# Mutations in a minibinder against a Dysgonomonas VRR-NUC domain protein

The target was a VRR-NUC domain-containing protein from an unclassified Dysgonomonas, and the sequence used may represent one domain of it.

Target sequence: MALTISEYEKLKEINNSKQKRNISFEEANIQAAFFTVAAMLPYDLDKTLFHIPNEGKRNPKFVKKSGIKKGVADVFLSKANSKYHGLYIEFKTEDGKQTADQIEFQKQVEAESYKYVVCRSASQGIEVLKEYLKDR

Starting binder sequence: GKSKRDMRKIIKKAIKELIEELKEEEGGDEDSLAKIRKKIQKKLKKIARKLEKEHGFDPEDVADIVVRIFERAAKRLDRLAAAFEEEDEG

The predicted pose of the binder on its target:
Amino acid sequence: MALTISEYEKLKEINNSKQKRNISFEEANIQAAFFTVAAMLPYDLDKTLFHIPNEGKRNPKFVKKSGIKKGVADVFLSKANSKYHGLYIEFKTEDGKQTADQIEFQKQVEAESYKYVVCRSASQGIEVLKEYLKDR
Amino acid sequence: GKSKRDMRKIIKKAIKELIEELKEEEGGDEDSLAKIRKKIQKKLKKIARKLEKEHGFDPEDVADIVVRIFERAAKRLDRLAAAFEEEDEG
């Protein structure tokens, strides 16, 4: 039996929600490992390296009022180096892809001479962070 | 001095024991696994500080080892979460 357009759209929303939840837990594990270890590095990152709030589990009305934006990266480092004004890190699971909003955000910040890196593990994030700070 | 291999063994043993203890006490749902992750995080912070302060390991060496061990523990938690979702659907 063929699906109606309405049924297809409902299945698409269910699949999208399920995939988002799975990515959220696995991605949270990567971010926890990253921030735990970054705090151990001797670079004085207490105020300059932080998680950027995004829309995850938030009420849409709260998101609209709070200035939270779709596509913004997960992590920002507000320290400049010899080439860039700051560093954004977007964490993705092994199979995760950037959304259209994330690609647009990347383009805008790169045009402003910020570094933007997609990392698929906490280890990659730590290496990116160390290389960025080494170039100062 | 102490070797990076020795440091890795100490941390791996402590985390493995913690995971086994928590599997016996916690359920396998996503909320329980998130609690296990937080306990692993706290344990790793305490071990790292002890290795630096009491054993003299270099902080960057400790960080390099801890990130890899935490990453492996996180992957184990991800597999447990996926297995529970499959069982709930069946």

The site ran along a helical stretch of the target from Lys18 to Met40, took in the following loop, and included a neighbouring patch from Ser121 to Lys130. The 90-residue minibinder faced it with its second and third helices. All structures and binding outcomes described here were predicted by computation, not measured. Each candidate carried one mutation and was compared with the current lead, the best design up to that point.

## Around target Met40 and Ser123

Candidate 1, E52R in binder helix 2, ranked far higher than the starting design and became the current lead. Glu52 had only grazed target Met40, and Arg52 made no consistent target contact, so the contacts did not explain the gain. The charge reversal may have acted through longer-range electrostatics or within the binder.

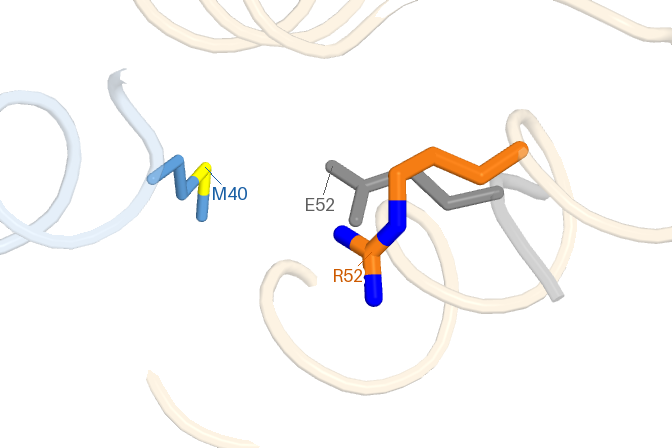
E52R beside target Met40, with the old side chain in gray, the new one in orange and the target in blue. Only one of the repeated predictions is pictured each time, with dashes for its possible hydrogen bonds; a bond that most other predictions lack is treated as absent in the text.

Candidate 2, F70M in helix 3, was predicted to weaken binding greatly. Phe70 had rested against target Ala32, Ala33 and Thr36, and methionine no longer reached Ala32. The binder shifted, separating its Leu33 from target Phe25 and its Gln41 from target Thr36. A broad, rigid ring probably covered this alanine-rich surface better than a flexible chain.

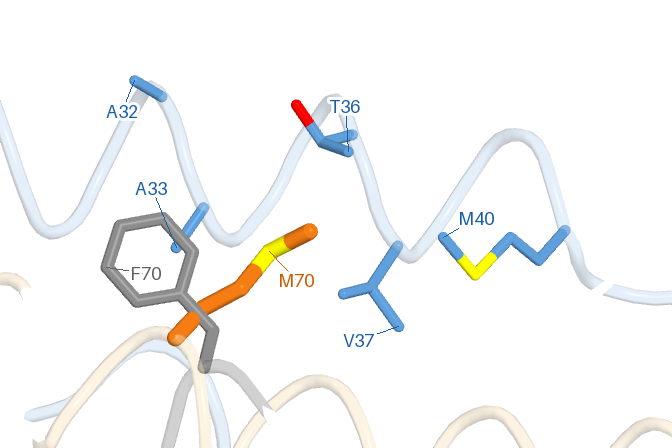
F70M with target Ala32, Ala33, Thr36, Val37 and Met40.

Candidate 3 carried E71D in helix 3 and ranked far lower. Glu71 had hydrogen-bonded to target Ser121 and Ser123 and to the backbone of Ala122 and Ser123. Aspartate kept all but the Ser121 bond, yet the binder moved, forming new helix 2 contacts while its Arg37 left target Asn29. The shorter side chain may have pulled the binder out of register.

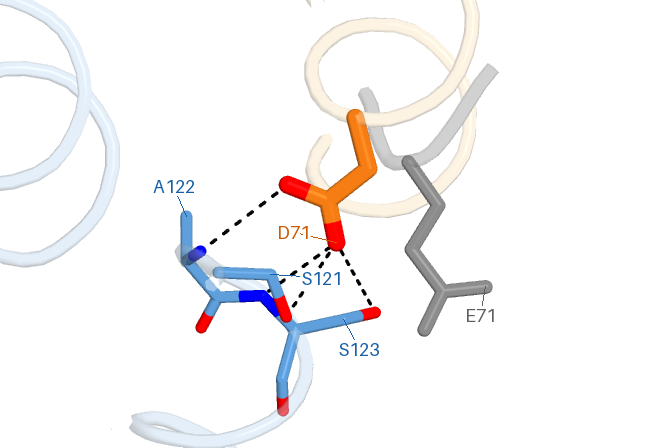
E71D with target Ser121, Ala122 and Ser123, the old binder superimposed on the new pose.

## Along target Asn29 and Thr36 and the adjoining serines

Candidate 4, R37L in helix 2, ranked far below the current lead. Arg37 had hydrogen-bonded to target Asn29 and lain against Asn29 and Ala32. With leucine, the binder could not be placed with confidence, which suggested a need for arginine's reach or polar tip.

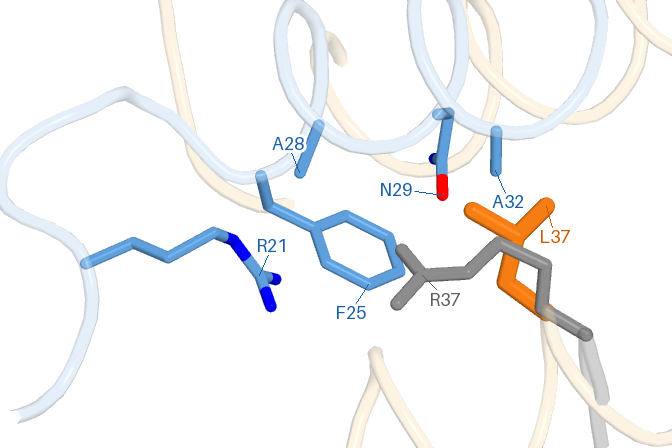
R37L superimposed on the earlier pose, with target Phe25, Ala28, Asn29 and Ala32.

In candidate 5, K45L in helix 2 was predicted to weaken binding. Leucine preserved lysine's contact with target Thr36 and added Met40, while binder Asp64 moved away from the like-charged target Glu127. These seemingly helpful changes did not account for the result; the lost positive charge may have mattered more.

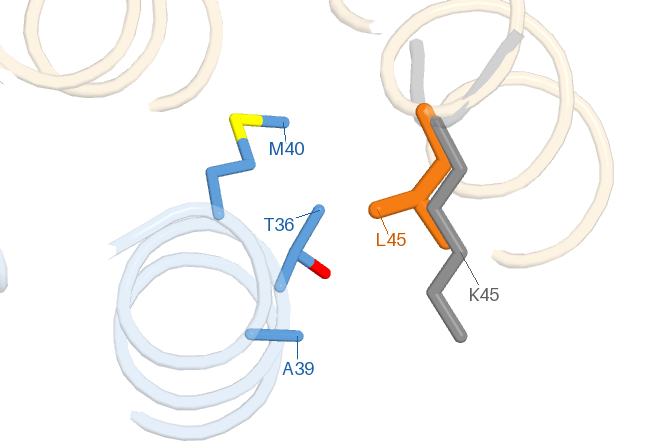
K45L with target Thr36, Ala39 and Met40, the old binder superimposed on the new pose.

Candidate 6, R68A in helix 3, left the ranking essentially unchanged and was not carried forward. Arg68 had only brushed target Ser123, and alanine had no persistent partner, consistent with a peripheral role.

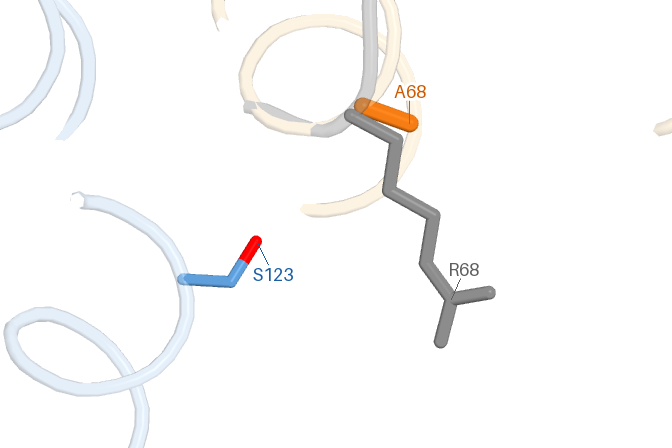
R68A beside target Ser123.

Candidate 7 introduced K45S and ranked lower. Where lysine had leaned on target Thr36, serine made only glancing contact with Thr36 and Met40. Like leucine, it removed the charge, and it also gave up most of the packing.

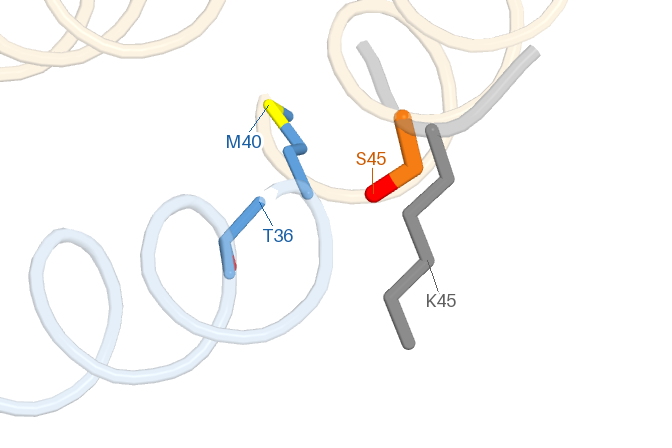
K45S with target Thr36 and Met40, the old binder superimposed on the new pose.

Much weaker binding was predicted for candidate 8, A74S in helix 3. Ala74 had sat against target Asn29, and the serine variant yielded no reliable binding arrangement. A hydroxyl may have been costly to bury there, and serine also favors helices less than alanine does.

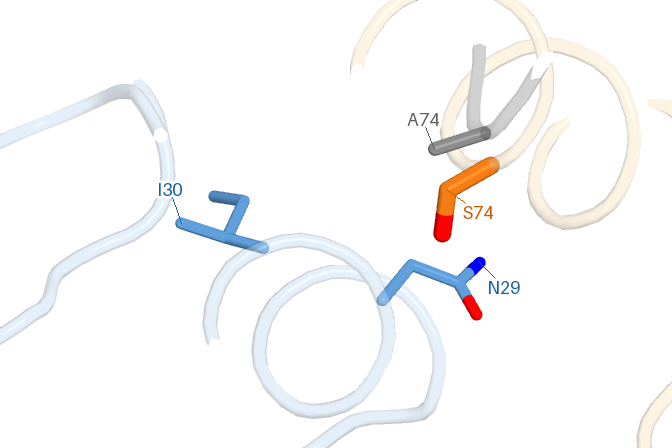
A74S superimposed on the earlier pose, with target Asn29 and Ile30.

Candidate 9, L44F in helix 2, ranked far lower. A marginal contact with target Met40 gave way to an equally marginal one with Thr36. Binder Arg52, Val62 and Ala63 closed on target Met40, but Glu30 and Glu60 lost their packing against target Phe25 and Pro42, respectively. The larger ring may have disturbed the fit at both ends of the site.

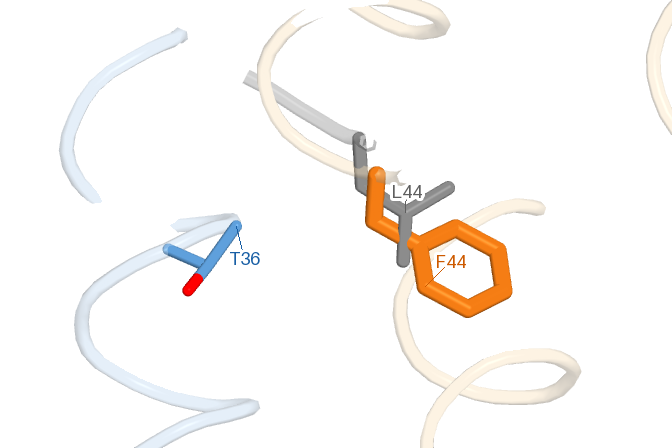
L44F with target Thr36, the old binder superimposed on the new pose.

## Helix 3 across target Phe25, Glu26 and Ser121

Candidate 10, D78Y, was predicted to weaken binding sharply. Asp78 had hydrogen-bonded to target Asn29 despite lying against the like-charged Glu26. Tyrosine removed that charge pairing and touched target Asn22 and Glu26, but the Asn29 bond disappeared, as did the bond from binder Glu71 to target Ser121. These losses apparently outweighed a new salt bridge from binder Glu85 to target Arg21.

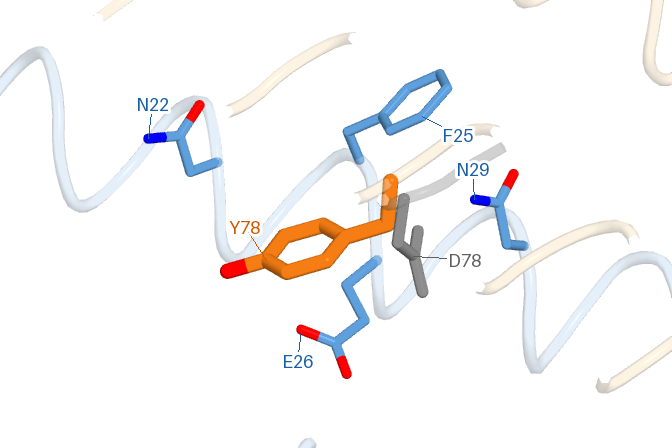
D78Y with target Asn22, Phe25, Glu26 and Asn29, the old binder superimposed on the new pose.

With E71M, candidate 11 ranked far lower. Methionine could not reproduce glutamate's hydrogen bonds to target Ser121, Ala122 and Ser123, and the binder's placement became uncertain. Taken with E71D, this suggested that both the carboxylate and its reach mattered.

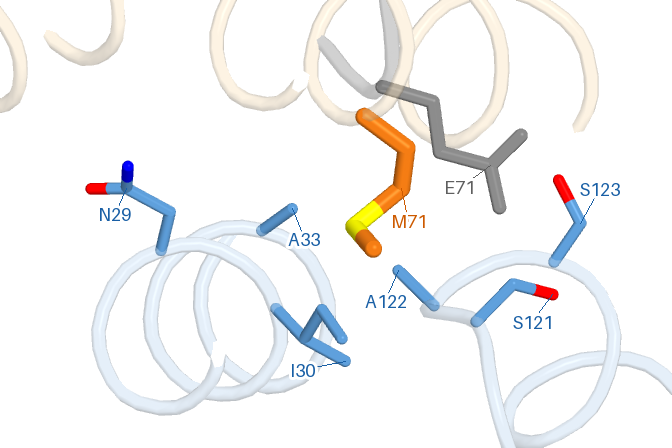
E71M superimposed on the earlier pose, with target residues including Ser121, Ala122 and Ser123.

Candidate 12, L77F, fell far below the current lead. Leu77 had packed against target Phe25, whereas phenylalanine found no lasting contact. The binder shifted, bringing its Glu60 against target Lys130 and taking its Ala81 off target Phe25. The ring probably fitted poorly in the space leucine had occupied.

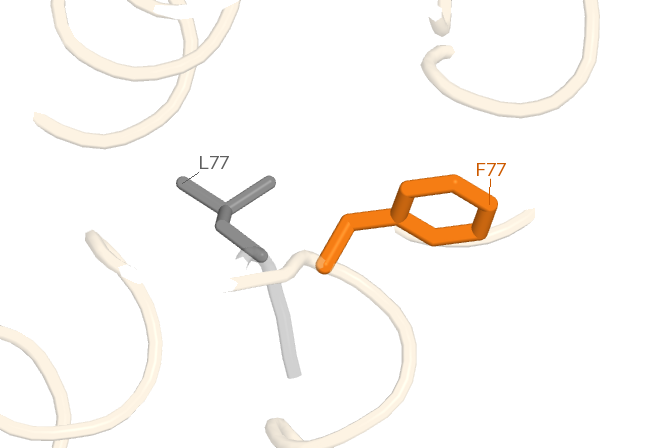
L77F with the old binder superimposed on the new pose and no target residue near enough to be drawn.

Candidate 13, L77A, ranked lower. The binder moved toward the target's N-terminal segment, with Ala77 against target Lys12, Ile15 against target Leu11, and Lys16 against target Leu3 and Glu7. Contacts with target Phe25 and the hydrogen bond from binder Arg37 to target Asn29 were lost. Both mutations at position 77 suggested that leucine's size and shape helped to seat the binder.

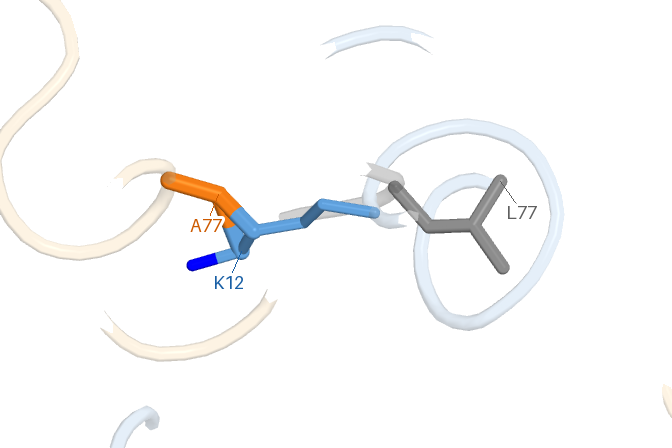
L77A with target Lys12, the old binder superimposed on the new pose.

## Target Met40 and the following loop

Candidate 14, K45Y in helix 2, was predicted to weaken binding substantially. Tyrosine gave up lysine's packing against target Thr36 and only skimmed Met40. All three replacements were consistent with a preference for a long, flexible, positively charged side chain, although no salt bridge was seen.

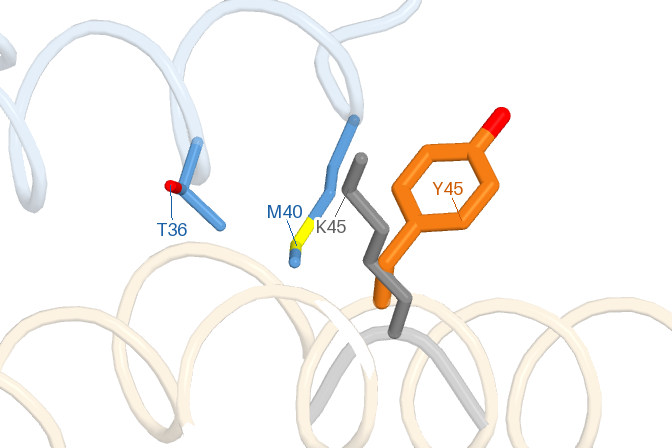
K45Y with target Thr36 and Met40.

Candidate 15, E60L in helix 3, was predicted to strengthen binding and became the current lead, retaining E52R. Leucine kept the contact with target Pro42 but lost glutamate's hydrogen bond to Tyr43. Binder Asp64 also parted from both the like-charged target Glu127 and its salt-bridge partner, target Lys130. A nonpolar side chain plausibly suited the proline ring better than a carboxylate did.

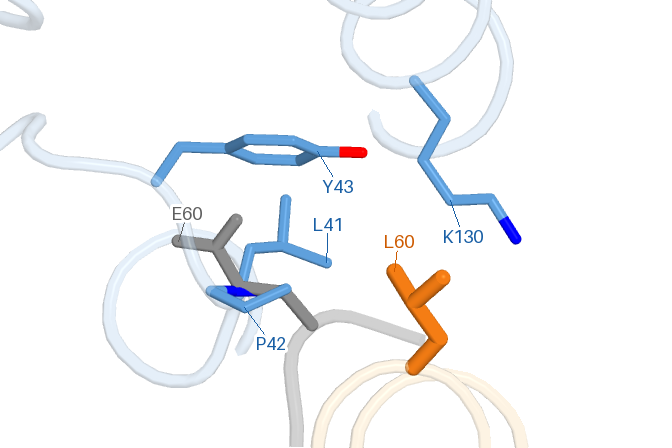
E60L with target Leu41, Pro42, Tyr43 and Lys130.

## Helix 3 opposite target Glu26, Ser123 and Asn29

Candidate 16, E85R, ranked about level with the current lead and was not kept. Glu85 had lain at the fringe of target Lys18 and Asn22, whereas arginine formed a salt bridge with target Glu26. An ion pair at the rim may have contributed little because water competes for both charges.

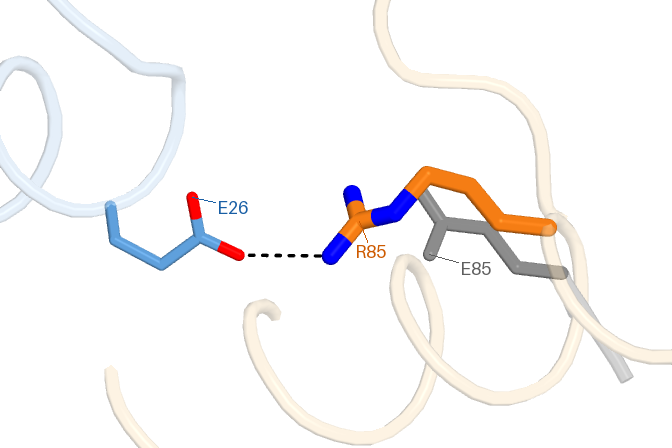
E85R with target Glu26, the old binder superimposed on the new pose.

Candidate 17 placed E71D in the Leu60 background and ranked far lower. Aspartate again held target Ala122 and Ser123 but missed Ser121, and the binder shifted. The return of the salt bridge from binder Asp64 to target Lys130 did not compensate, supporting the inferred need for glutamate's length.

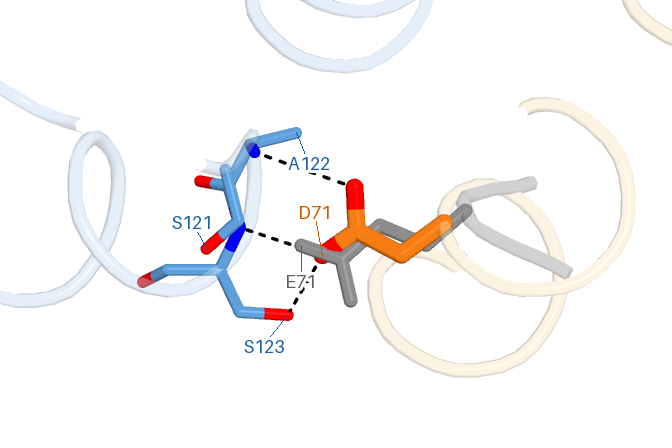
E71D with target Ser121, Ala122 and Ser123.

In candidate 18, A74L was predicted to weaken binding. Leucine still met target Asn29, and the bridge from binder Asp64 to target Lys130 returned. However, binder Glu30, Val66 and Phe70 lost contact with target Phe25, Val37 and Ala32, respectively. The added bulk probably wedged the surfaces apart, though it cost less than serine had in the earlier background.

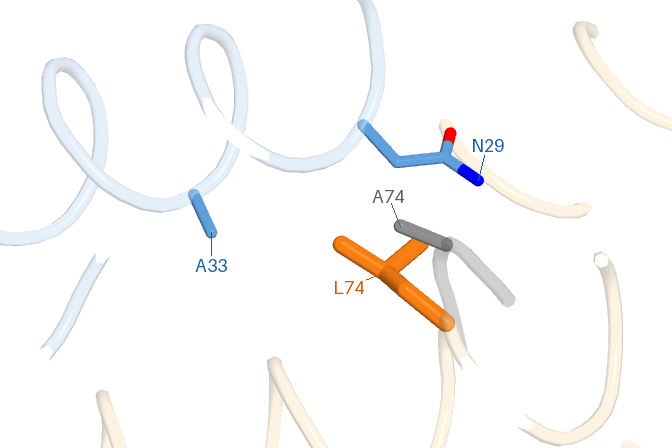
A74L with target Asn29 and Ala33.

## The interface as a whole

The best design was candidate 15, carrying E52R and E60L. It ranked far higher than the starting design, and its interface was predicted with confidence.

Final binder sequence: GKSKRDMRKIIKKAIKELIEELKEEEGGDEDSLAKIRKKIQKKLKKIARKLRKEHGFDPLDVADIVVRIFERAAKRLDRLAAAFEEEDEG

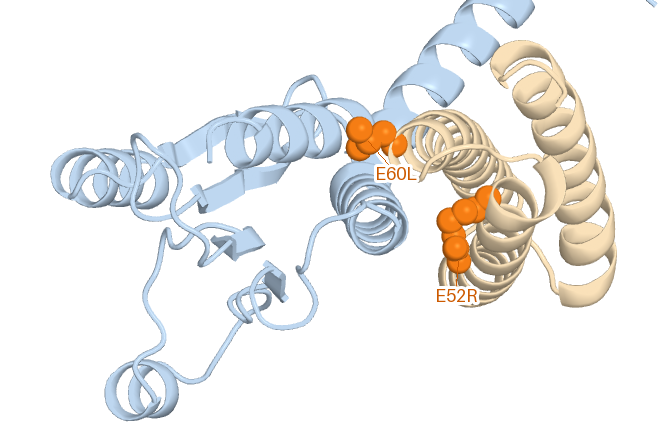
The final complex, with the target in pale blue, the binder in pale orange and the E52R and E60L side chains as orange spheres.

The predictions favored a binder with closely fitted nonpolar side chains along the target helix: an aromatic Phe70 over target Ala32, Ala33 and Thr36, a small Ala74 against target Asn29, and a medium-sized Leu77 on target Phe25. They also favored well-placed hydrogen bonds, from binder Arg37 and Asp78 to target Asn29 and from binder Glu71 to the target's Ser121–Ser123 segment. Toward the loop, the preferred binder residues were a nonpolar Leu60 against target Pro42, a flexible Lys45 over target Thr36, and Arg52, whose benefit no direct contact explained.

Binder positions 68 and 85 tolerated the mutations tried. The predictions argued against shortening or neutralizing Glu71, replacing Arg37 or Asp78 with more hydrophobic residues, removing the Phe70 ring, adding rings at positions 44, 45 or 77, trimming Leu77, or making position 74 polar or bulky. An extra contact or salt bridge was not by itself enough to strengthen predicted binding.